# Exploring the interface between a minibinder and TsaE

The starting design was an 88-residue minibinder, modelled with two helices and a short strand against the bacterial tRNA threonylcarbamoyladenosine biosynthesis protein TsaE. All structures and binding effects described here came from computational prediction, not laboratory measurement.

Target sequence: MKKKNNAFTFISNSPEITKHLAKEIGAKIDKGTVIALCGDLGAGKTAFVQGLAEGLEIKAFVTSPTFIIINQYEGRLPLYHFDTYRLMSNDEMFELGYEEFFYGDGITAVEWAQKIEELLPEEYLRVELEYVGESERKITLVPYGQKNIDLIEEVKDKLIGL

Starting binder: HSERMNPEDRELARRIIEILEGLKEGKDPREQVKKLLEATDDLSDSLEEAKSIGLQVAMQAQGVKVRVIGRRPATPDEAIEMLRRLLR

Modelled complex:
């Protein structure tokens, strides 16, 4: 059973602040990390991925691949951006060869990750985004595995120093 | 009359075509992606597939690799032709 003991909650009052948090993560993140983004439409999942991409030094404009399924970017590490909103079954994930990305050499960000809960690796970073006001979002970072716990602790120190 | 597109959707389809033609003319792919997102921000837009294909083409113009379930990604000419067929 997975536990949320090391969860970190952050209140963001703008997309720019959400991107800044995610940029700090992207600057520190190591290869082979899967990030599961969970939240309703408009809760900031794509803004988080845009910030992540900035931290990975990606030059292309980042947007959700909803109908495309996967966008692949080149940066400090590869970014594999999935959106499972339109996914009809987990069989389609196998058709995509998702394991190559999840267990590969880059960073995988999955929007609507709750649709594929059973396919997520044992160790990953869960990002929960919730509305708490017109411009405010509650962002909860839930690390699974020591690498992700250490990453979140390092990011917290950077944010506290601001 | 059983029309497939209302006037608003026809105008949107023309706008998407113009954006894609701009890519072929060498306009900045980043700016064309932004224009496409602005033009298609309406969640009730009945042209969801056309929006998706146009966005896919614009993302590839930036050098982004894409995967689409069950088919290869469309070329700019294929996307434009699909939209023009809808307008006929």
């Amino acid at each position: 059973m997975k536990k949320k003991n090391n969860a970190f909650t952050f209140i963001s009052n703008s997309p720019e602040i959400t991107k800044h948090l995610a940029k700090e993560i992207g600057a520190k993140i190591d290869k082979g990390t899967v990030i599961a983004l969970c939240g309703d439409l408009g809760a900031g999942k794509t803004a988080f991925v845009q910030g992540l991409a900035e931290g990975l030094e990606i030059k292309a404009f980042v947007t959700s691949p909803t109908f495309i399924i996967i966008n692949q970017y080149e940066g400090r590490l590869p970014l594999y951006h999935f959106d499972t909103y339109r996914l009809m079954s987990n069989d389609e994930m196998f058709e995509l060869g998702y394991e190559e990305f999840f267990y590969g050499d880059g960073i995988t960000a999955v929007e609507w990750a709750q649709k594929i809960e059973e396919l997520l690796p044992e160790e990953y970073l869960r990002v929960e985004l919730e509305y708490v006001g017109e411009s405010e979002r509650k962002i909860t970072l839930v690390p699974y595995g020591q690498k992700n716990i250490d990453l979140i602790e390092e990011v917290k120190d950077k944010l506290i120093g601001l | 009359h059983s029309e497939r597109m209302n006037p608003e959707d026809r105008e949107l389809a023309r706008r998407i075509i113009e954006i894609l033609e701009g890519l072929k003319e060498g306009k900045d792919p980043r700016e064309q992606v932004k224009k496409l997102l602005e033009a298609t921000d309406d969640l009730s837009d009945s042209l969801e597939e056309a929006k998706s294909i146009g966005l896919q083409v614009a993302m590839q113009a930036q050098g982004v690799k894409v995967r689409v379930i069950g088919r290869r990604p469309a070329t700019p000419d294929e996307a434009i032709e699909m939209l023009r067929r809808l307008l006929r």

The binder's second helix covered target Phe61, while its third ran past target Phe67 and Ile68 towards Tyr73. Its strand paired with the backbone of target Ile70 and Gln72, and the following loop reached the target helix carrying Glu92 and Leu96. Each variant was compared with its parent, the best design up to that point.

## Variant 1

Met59Lys was predicted to be strongly deleterious. In the binder's third helix, the methionine had rested against target Thr63 and Tyr73; with lysine, the complex could not be modelled reliably. Placing a charge in a partly enclosed site may have been too costly.

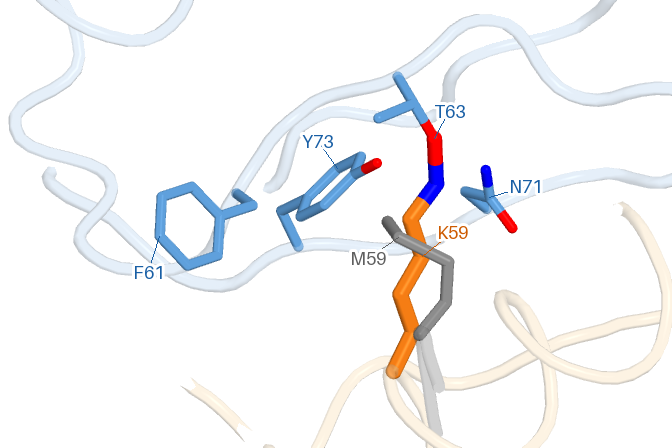
Met59Lys near target Phe61, Thr63, Asn71 and Tyr73, with the old side chain gray, the new one orange and target residues blue. Dashes in these pictures mark polar contacts in a single prediction; the text counts only contacts that most of the models share.

## Variant 2

Arg30Ala, Glu48Ile and Arg67Ile together outperformed the parent in silico and were carried forward. Binder Ala30 lost the hydrogen bond to the target's Lys59 backbone. Binder Ile48 gave up a salt bridge with target Arg86 but still touched that residue and Phe67. On the binder's strand, Ile67 kept the backbone pairing with target Ile70 and contact with Phe101, but let go of Leu96. New contacts formed from binder Leu37 to target Thr63 and binder Ile69 to target Glu95. No single mutation could be credited.

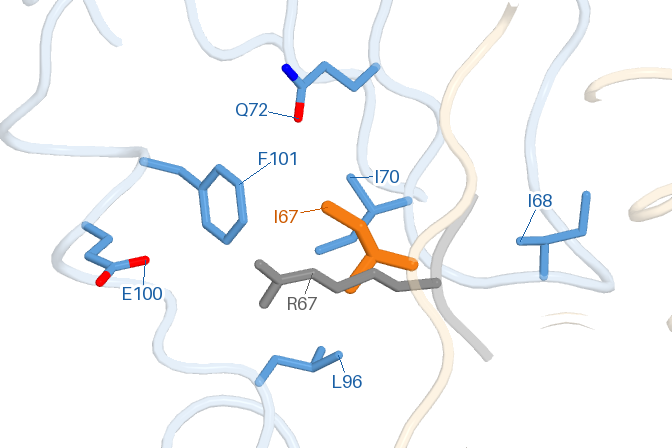
Arg67Ile among target Ile70, Gln72, Leu96 and Phe101.

## Variant 3

The predicted effect of Ala30Arg with Ile67Tyr was positive, and this became the parent. Binder Arg30 recovered its hydrogen bond to the target's Lys59 backbone. Binder Tyr67 retained the contacts with target Ile70 and Phe101 and added a hydrogen bond to Gln72. An aromatic ring with a polar tip seemed suited to this mixed surface, though either mutation could have supplied the gain.

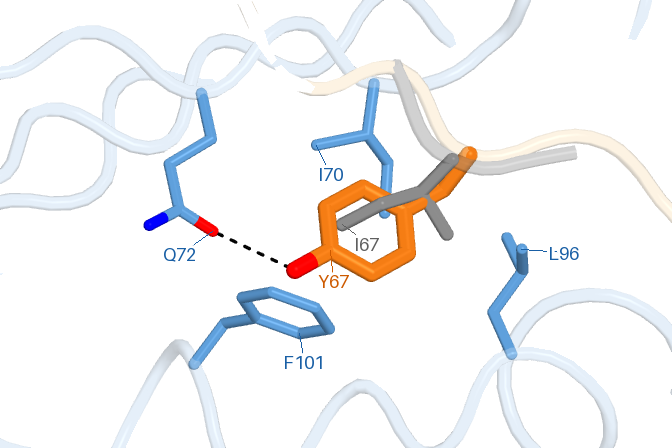
Ile67Tyr beside target Ile70, Gln72 and Phe101.

## Variant 4

Ile48Trp, Ser52Tyr and Ile69Asn were predicted to destabilize the complex greatly. Both new rings touched target Phe67, but the contact with target Arg86 and the serine's hydrogen bond to the Phe67 backbone disappeared. Binder Lys51 and Leu55 also lost Phe67, suggesting crowding. In the binder's loop, Asn69 only grazed target Ile69 and no longer reached Glu92 or Leu96.

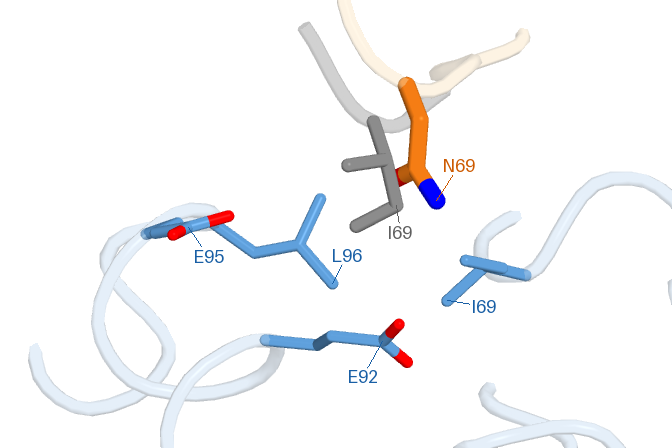
Ile69Asn near target Ile69, Glu92, Glu95 and Leu96.

## Variant 5

With Leu43Lys and Val64Thr, the binder was predicted to bind much worse. Its loop residue 43, previously touching only target Leu41, added Tyr85 and Trp112, hydrogen bonds to Thr66 and Arg86, and a salt bridge with Asp83. Binder Thr64 kept the valine's partners, target Asn71 and Tyr73. These contacts did not explain the decline, although stripping water from the new polar groups may have cost more than it returned.

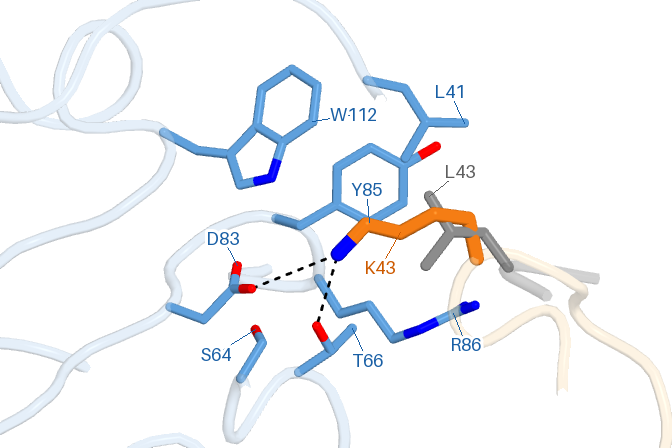
Leu43Lys among target Leu41, Thr66, Asp83, Tyr85, Arg86 and Trp112.

## Variant 6

Asp45Arg with Val68Pro badly underperformed in silico. Reversing the charge at binder loop position 45 removed a salt bridge and plausibly introduced repulsion from target Arg86. Binder Pro68 skimmed target Ile68 and Leu96 as the valine had, but may have constrained the backbone just beyond the strand.

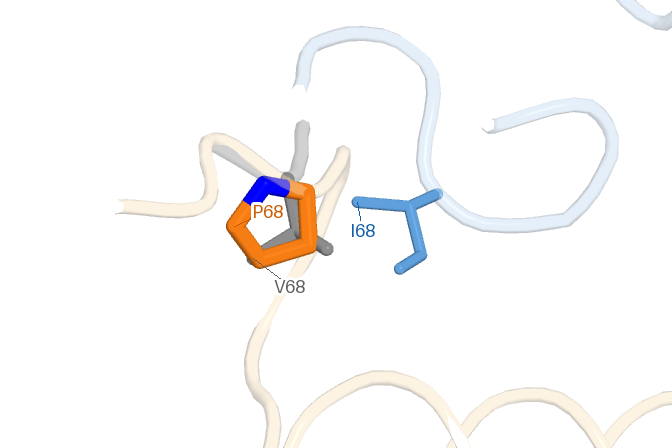
Val68Pro next to target Ile68.

## Variant 7

Ile69Leu alone was predicted to be beneficial and was retained. The binder's leucine kept target Glu92 and Leu96 and traded contact with target Ile69 for Glu95. Since the isomers are similarly hydrophobic, shape was the likely cause: branching farther from the backbone may have fitted the target helix better.

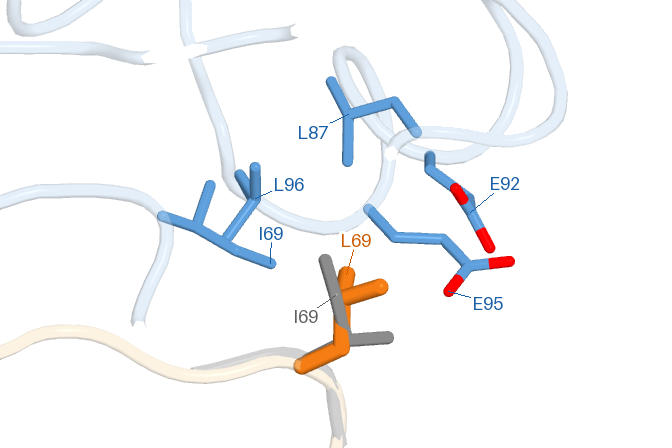
Ile69Leu facing target Ile69, Glu92, Glu95 and Leu96.

## Variant 8

Ile48Val and Ser52Gln had a negative predicted effect. The shorter valine no longer reached target Arg86, and the glutamine lacked the serine's hydrogen bond to the target's Phe67 backbone. Binder Leu55 also lost target Phe67 and Ile68, suggesting that the third helix sat less snugly.

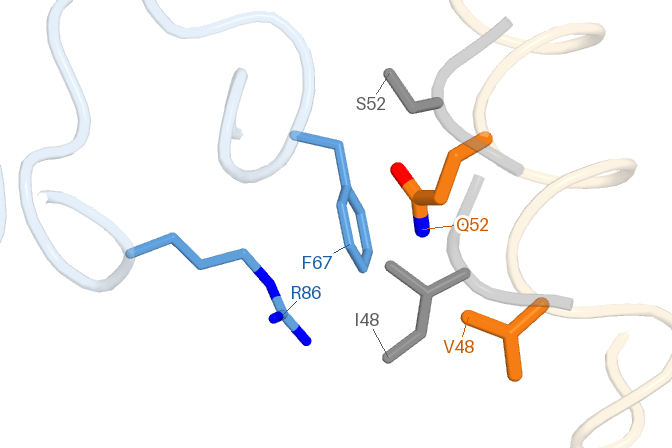
Ile48Val and Ser52Gln beside target Phe67 and Arg86.

## Variant 9

The pair Ile48Asp and Lys65Glu was predicted to be highly deleterious. Binder Asp48 touched target Phe67 but lost Arg86, perhaps being too short for a salt bridge. On the strand, binder Glu65 preserved the contacts with target Gln72. The added negative charge may have been unwelcome on a target with nearby glutamates, but the contacts gave no clear explanation.

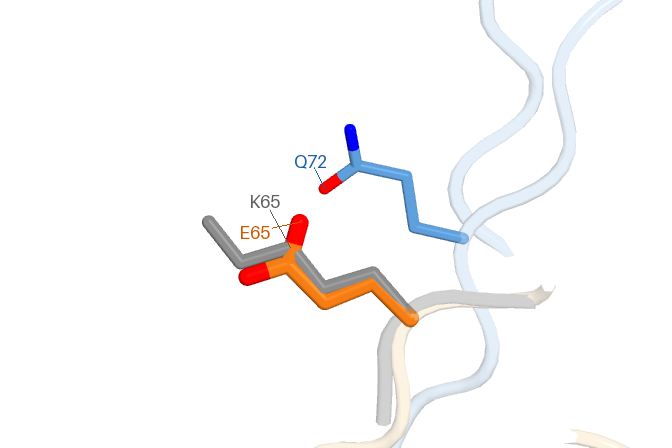
Lys65Glu alongside target Gln72.

## Variant 10

Ile48Gln plus Gln62Glu fell far short of the parent in silico. Binder Gln48 made no lasting target contact. At the end of the third helix, binder Glu62 kept target Ala60 but lost Phe61, including the backbone hydrogen bond, which glutamine's amide can donate and a carboxylate cannot. Binder Lys34 also lost Phe61.

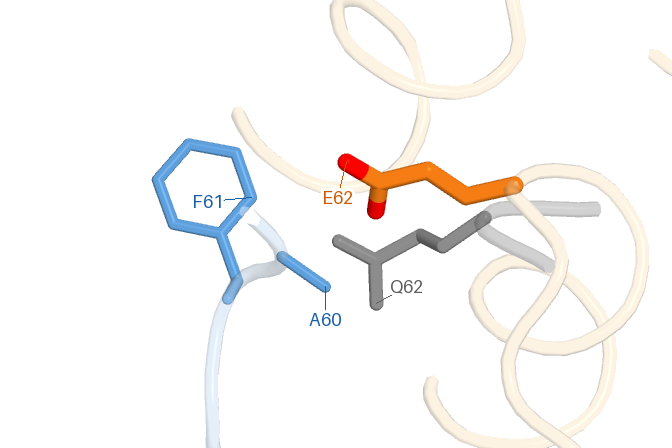
Gln62Glu near target Ala60 and Phe61.

## Variant 11

Leu47His and Leu55Gln were predicted to stabilize the complex, and both were kept. Binder loop position 47 stayed clear of the target with either residue. In the third helix, Gln55 preserved the leucine's contacts with target Phe67 and Ile68 and added a hydrogen bond to the Phe67 backbone, while binder Met59 gained target Asn71. That hydrogen bond was a plausible source of the gain, though Gln55 was not tested alone.

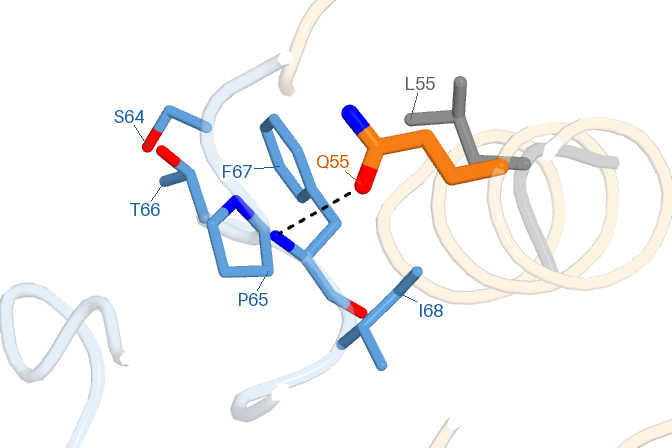
Leu55Gln against the target segment from Ser64 to Ile68.

## Variant 12

Ile48Glu was predicted to be neutral, so the parent stood. The glutamate touched target Phe67 and Arg86, as isoleucine did, and restored the original salt bridge. Its electrostatic benefit may have been offset by desolvation or weaker hydrophobic contact.

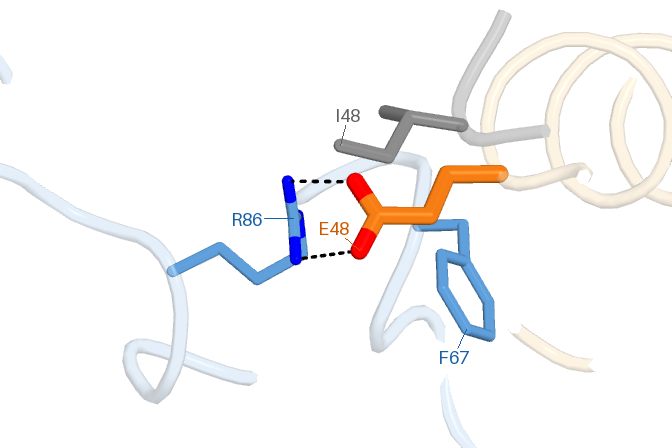
Ile48Glu beside target Phe67 and Arg86.

## Variant 13

A variant carrying Val33Asn, Leu37Gln and Tyr67His was predicted to bind worse. Both second-helix amides still touched target Phe61, and Gln37 added a hydrogen bond to Thr63, but they probably made a poorer cover for an aromatic ring. Binder His67 kept the hydrogen bonds to target Ile70 and Gln72, with less contact against Gln72. Binder Ile48 also lost target Phe67.

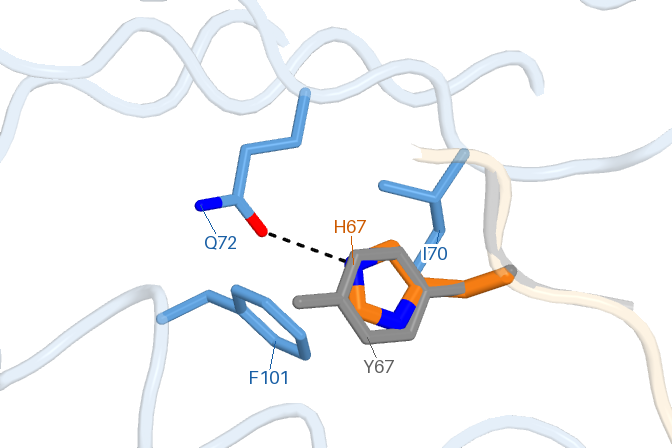
Tyr67His among target Ile70, Gln72 and Phe101.

## Variant 14

The predicted effect of Leu37Phe with Met59Ile was strongly negative. Binder Phe37 touched target Thr63 instead of Phe61, while binder Ile59 kept the contact with target Asn71. The ring may have been too bulky, or the branched isoleucine a poor substitute for flexible methionine.

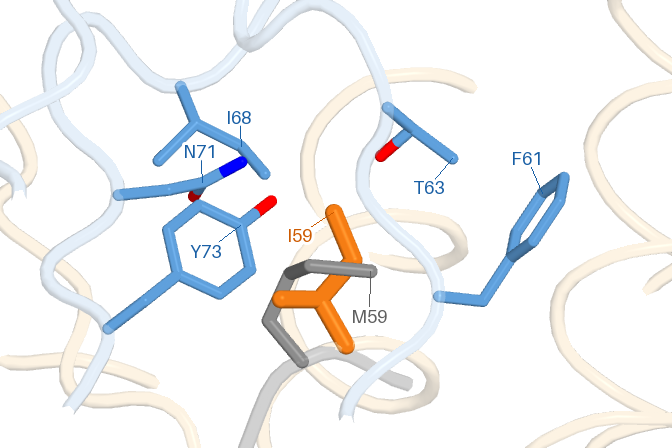
Met59Ile near target Thr63, Ile68, Asn71 and Tyr73.

## Variant 15

Gln55Thr, Val66Glu and Val68Ala were predicted to be severely destabilizing, and no trustworthy binding arrangement emerged. All three binder positions had bordered target Ile68, the last only lightly. Shortening two side chains and charging the third may have spoiled that hydrophobic site and removed the glutamine's hydrogen bond.

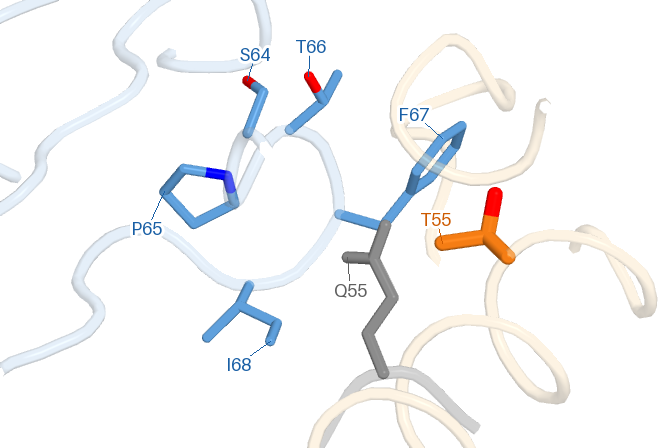
Gln55Thr near target Phe67 and Ile68, with the variant superimposed on the parent's pose.

## Variant 16

Pro29Lys underperformed in silico. Neither residue at this second-helix position touched the target consistently. Binder Gln55 lost a contact with target Phe67, while binder Leu43 and Asp45 gained others. The effect was presumably indirect, perhaps through the proline's role in shaping the helix.

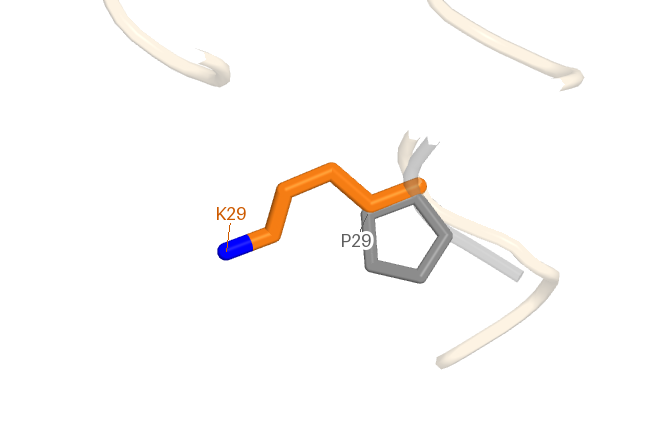
Pro29Lys, with no target residue close enough to be drawn.

## Variant 17

Arg4Lys left predicted binding essentially unchanged and was not adopted. It conserved the charge in a binder loop that had no persistent target contact.

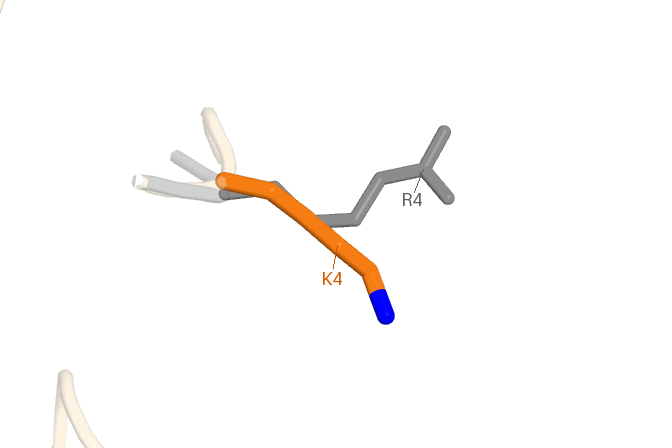
Arg4Lys, with no target residue near enough to show.

## Variant 18

Gln32Asn with Ile48Glu was predicted to be neutral, and the parent remained. Binder position 32, in the second helix, stayed off the interface, while Glu48 again formed a salt bridge with target Arg86 without evident advantage.

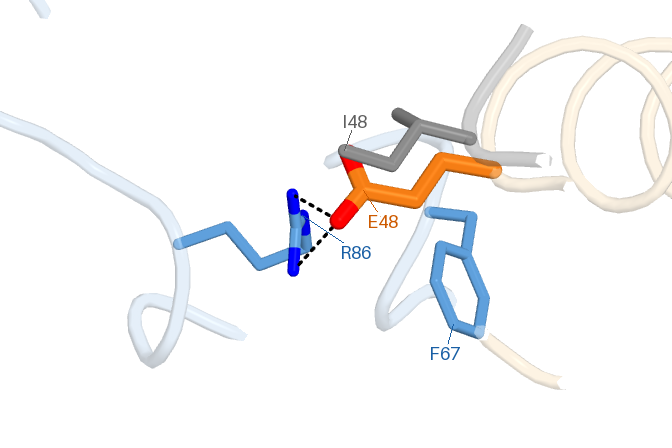
Ile48Glu next to target Phe67 and Arg86.

## The final design and the target's preferences

Variant 11 was the best overall, with a confidently modelled interface and far better predicted binding than the start. It carried Leu47His, Glu48Ile, Leu55Gln, Arg67Tyr and Ile69Leu.

Final binder: HSERMNPEDRELARRIIEILEGLKEGKDPREQVKKLLEATDDLSDSHIEAKSIGQQVAMQAQGVKVYVLGRRPATPDEAIEMLRRLLR

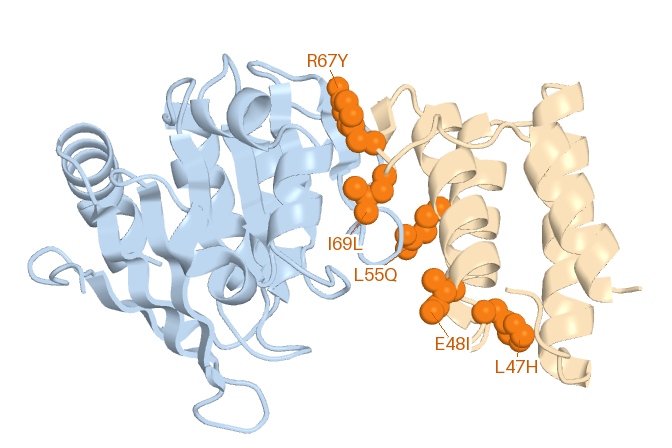
The final complex, with the target pale blue, the binder pale orange and side chains differing from the start as orange spheres.

The predictions favored hydrophobic cover for the target's exposed rings, combined with hydrogen bonds to the neighboring backbone. Around target Phe61, that meant binder Val33 and Leu37, flanked by the donors Arg30 and Gln62. Around target Phe67, it meant a small Ser52, a longer Gln55, and either isoleucine or glutamate at binder position 48, both of which also reached target Arg86.

Along the paired strands, the favored binder had Val66 against target Ile68 and Tyr67 spanning target Ile70, Gln72 and Phe101, followed by Leu69 against the target helix bearing Leu96. Many of these preferences came from combined mutations; the clearest individual evidence supported Leu69, Met59 and Pro29.

The predictions argued against lysine at binder positions 29 and 59 and, less directly, against bulky rings crowding target Phe67, polar replacements over target Phe61, arginine facing target Arg86, and acidic residues at binder positions 62, 65 and 66. Extra salt bridges alone were no guarantee of better predicted binding.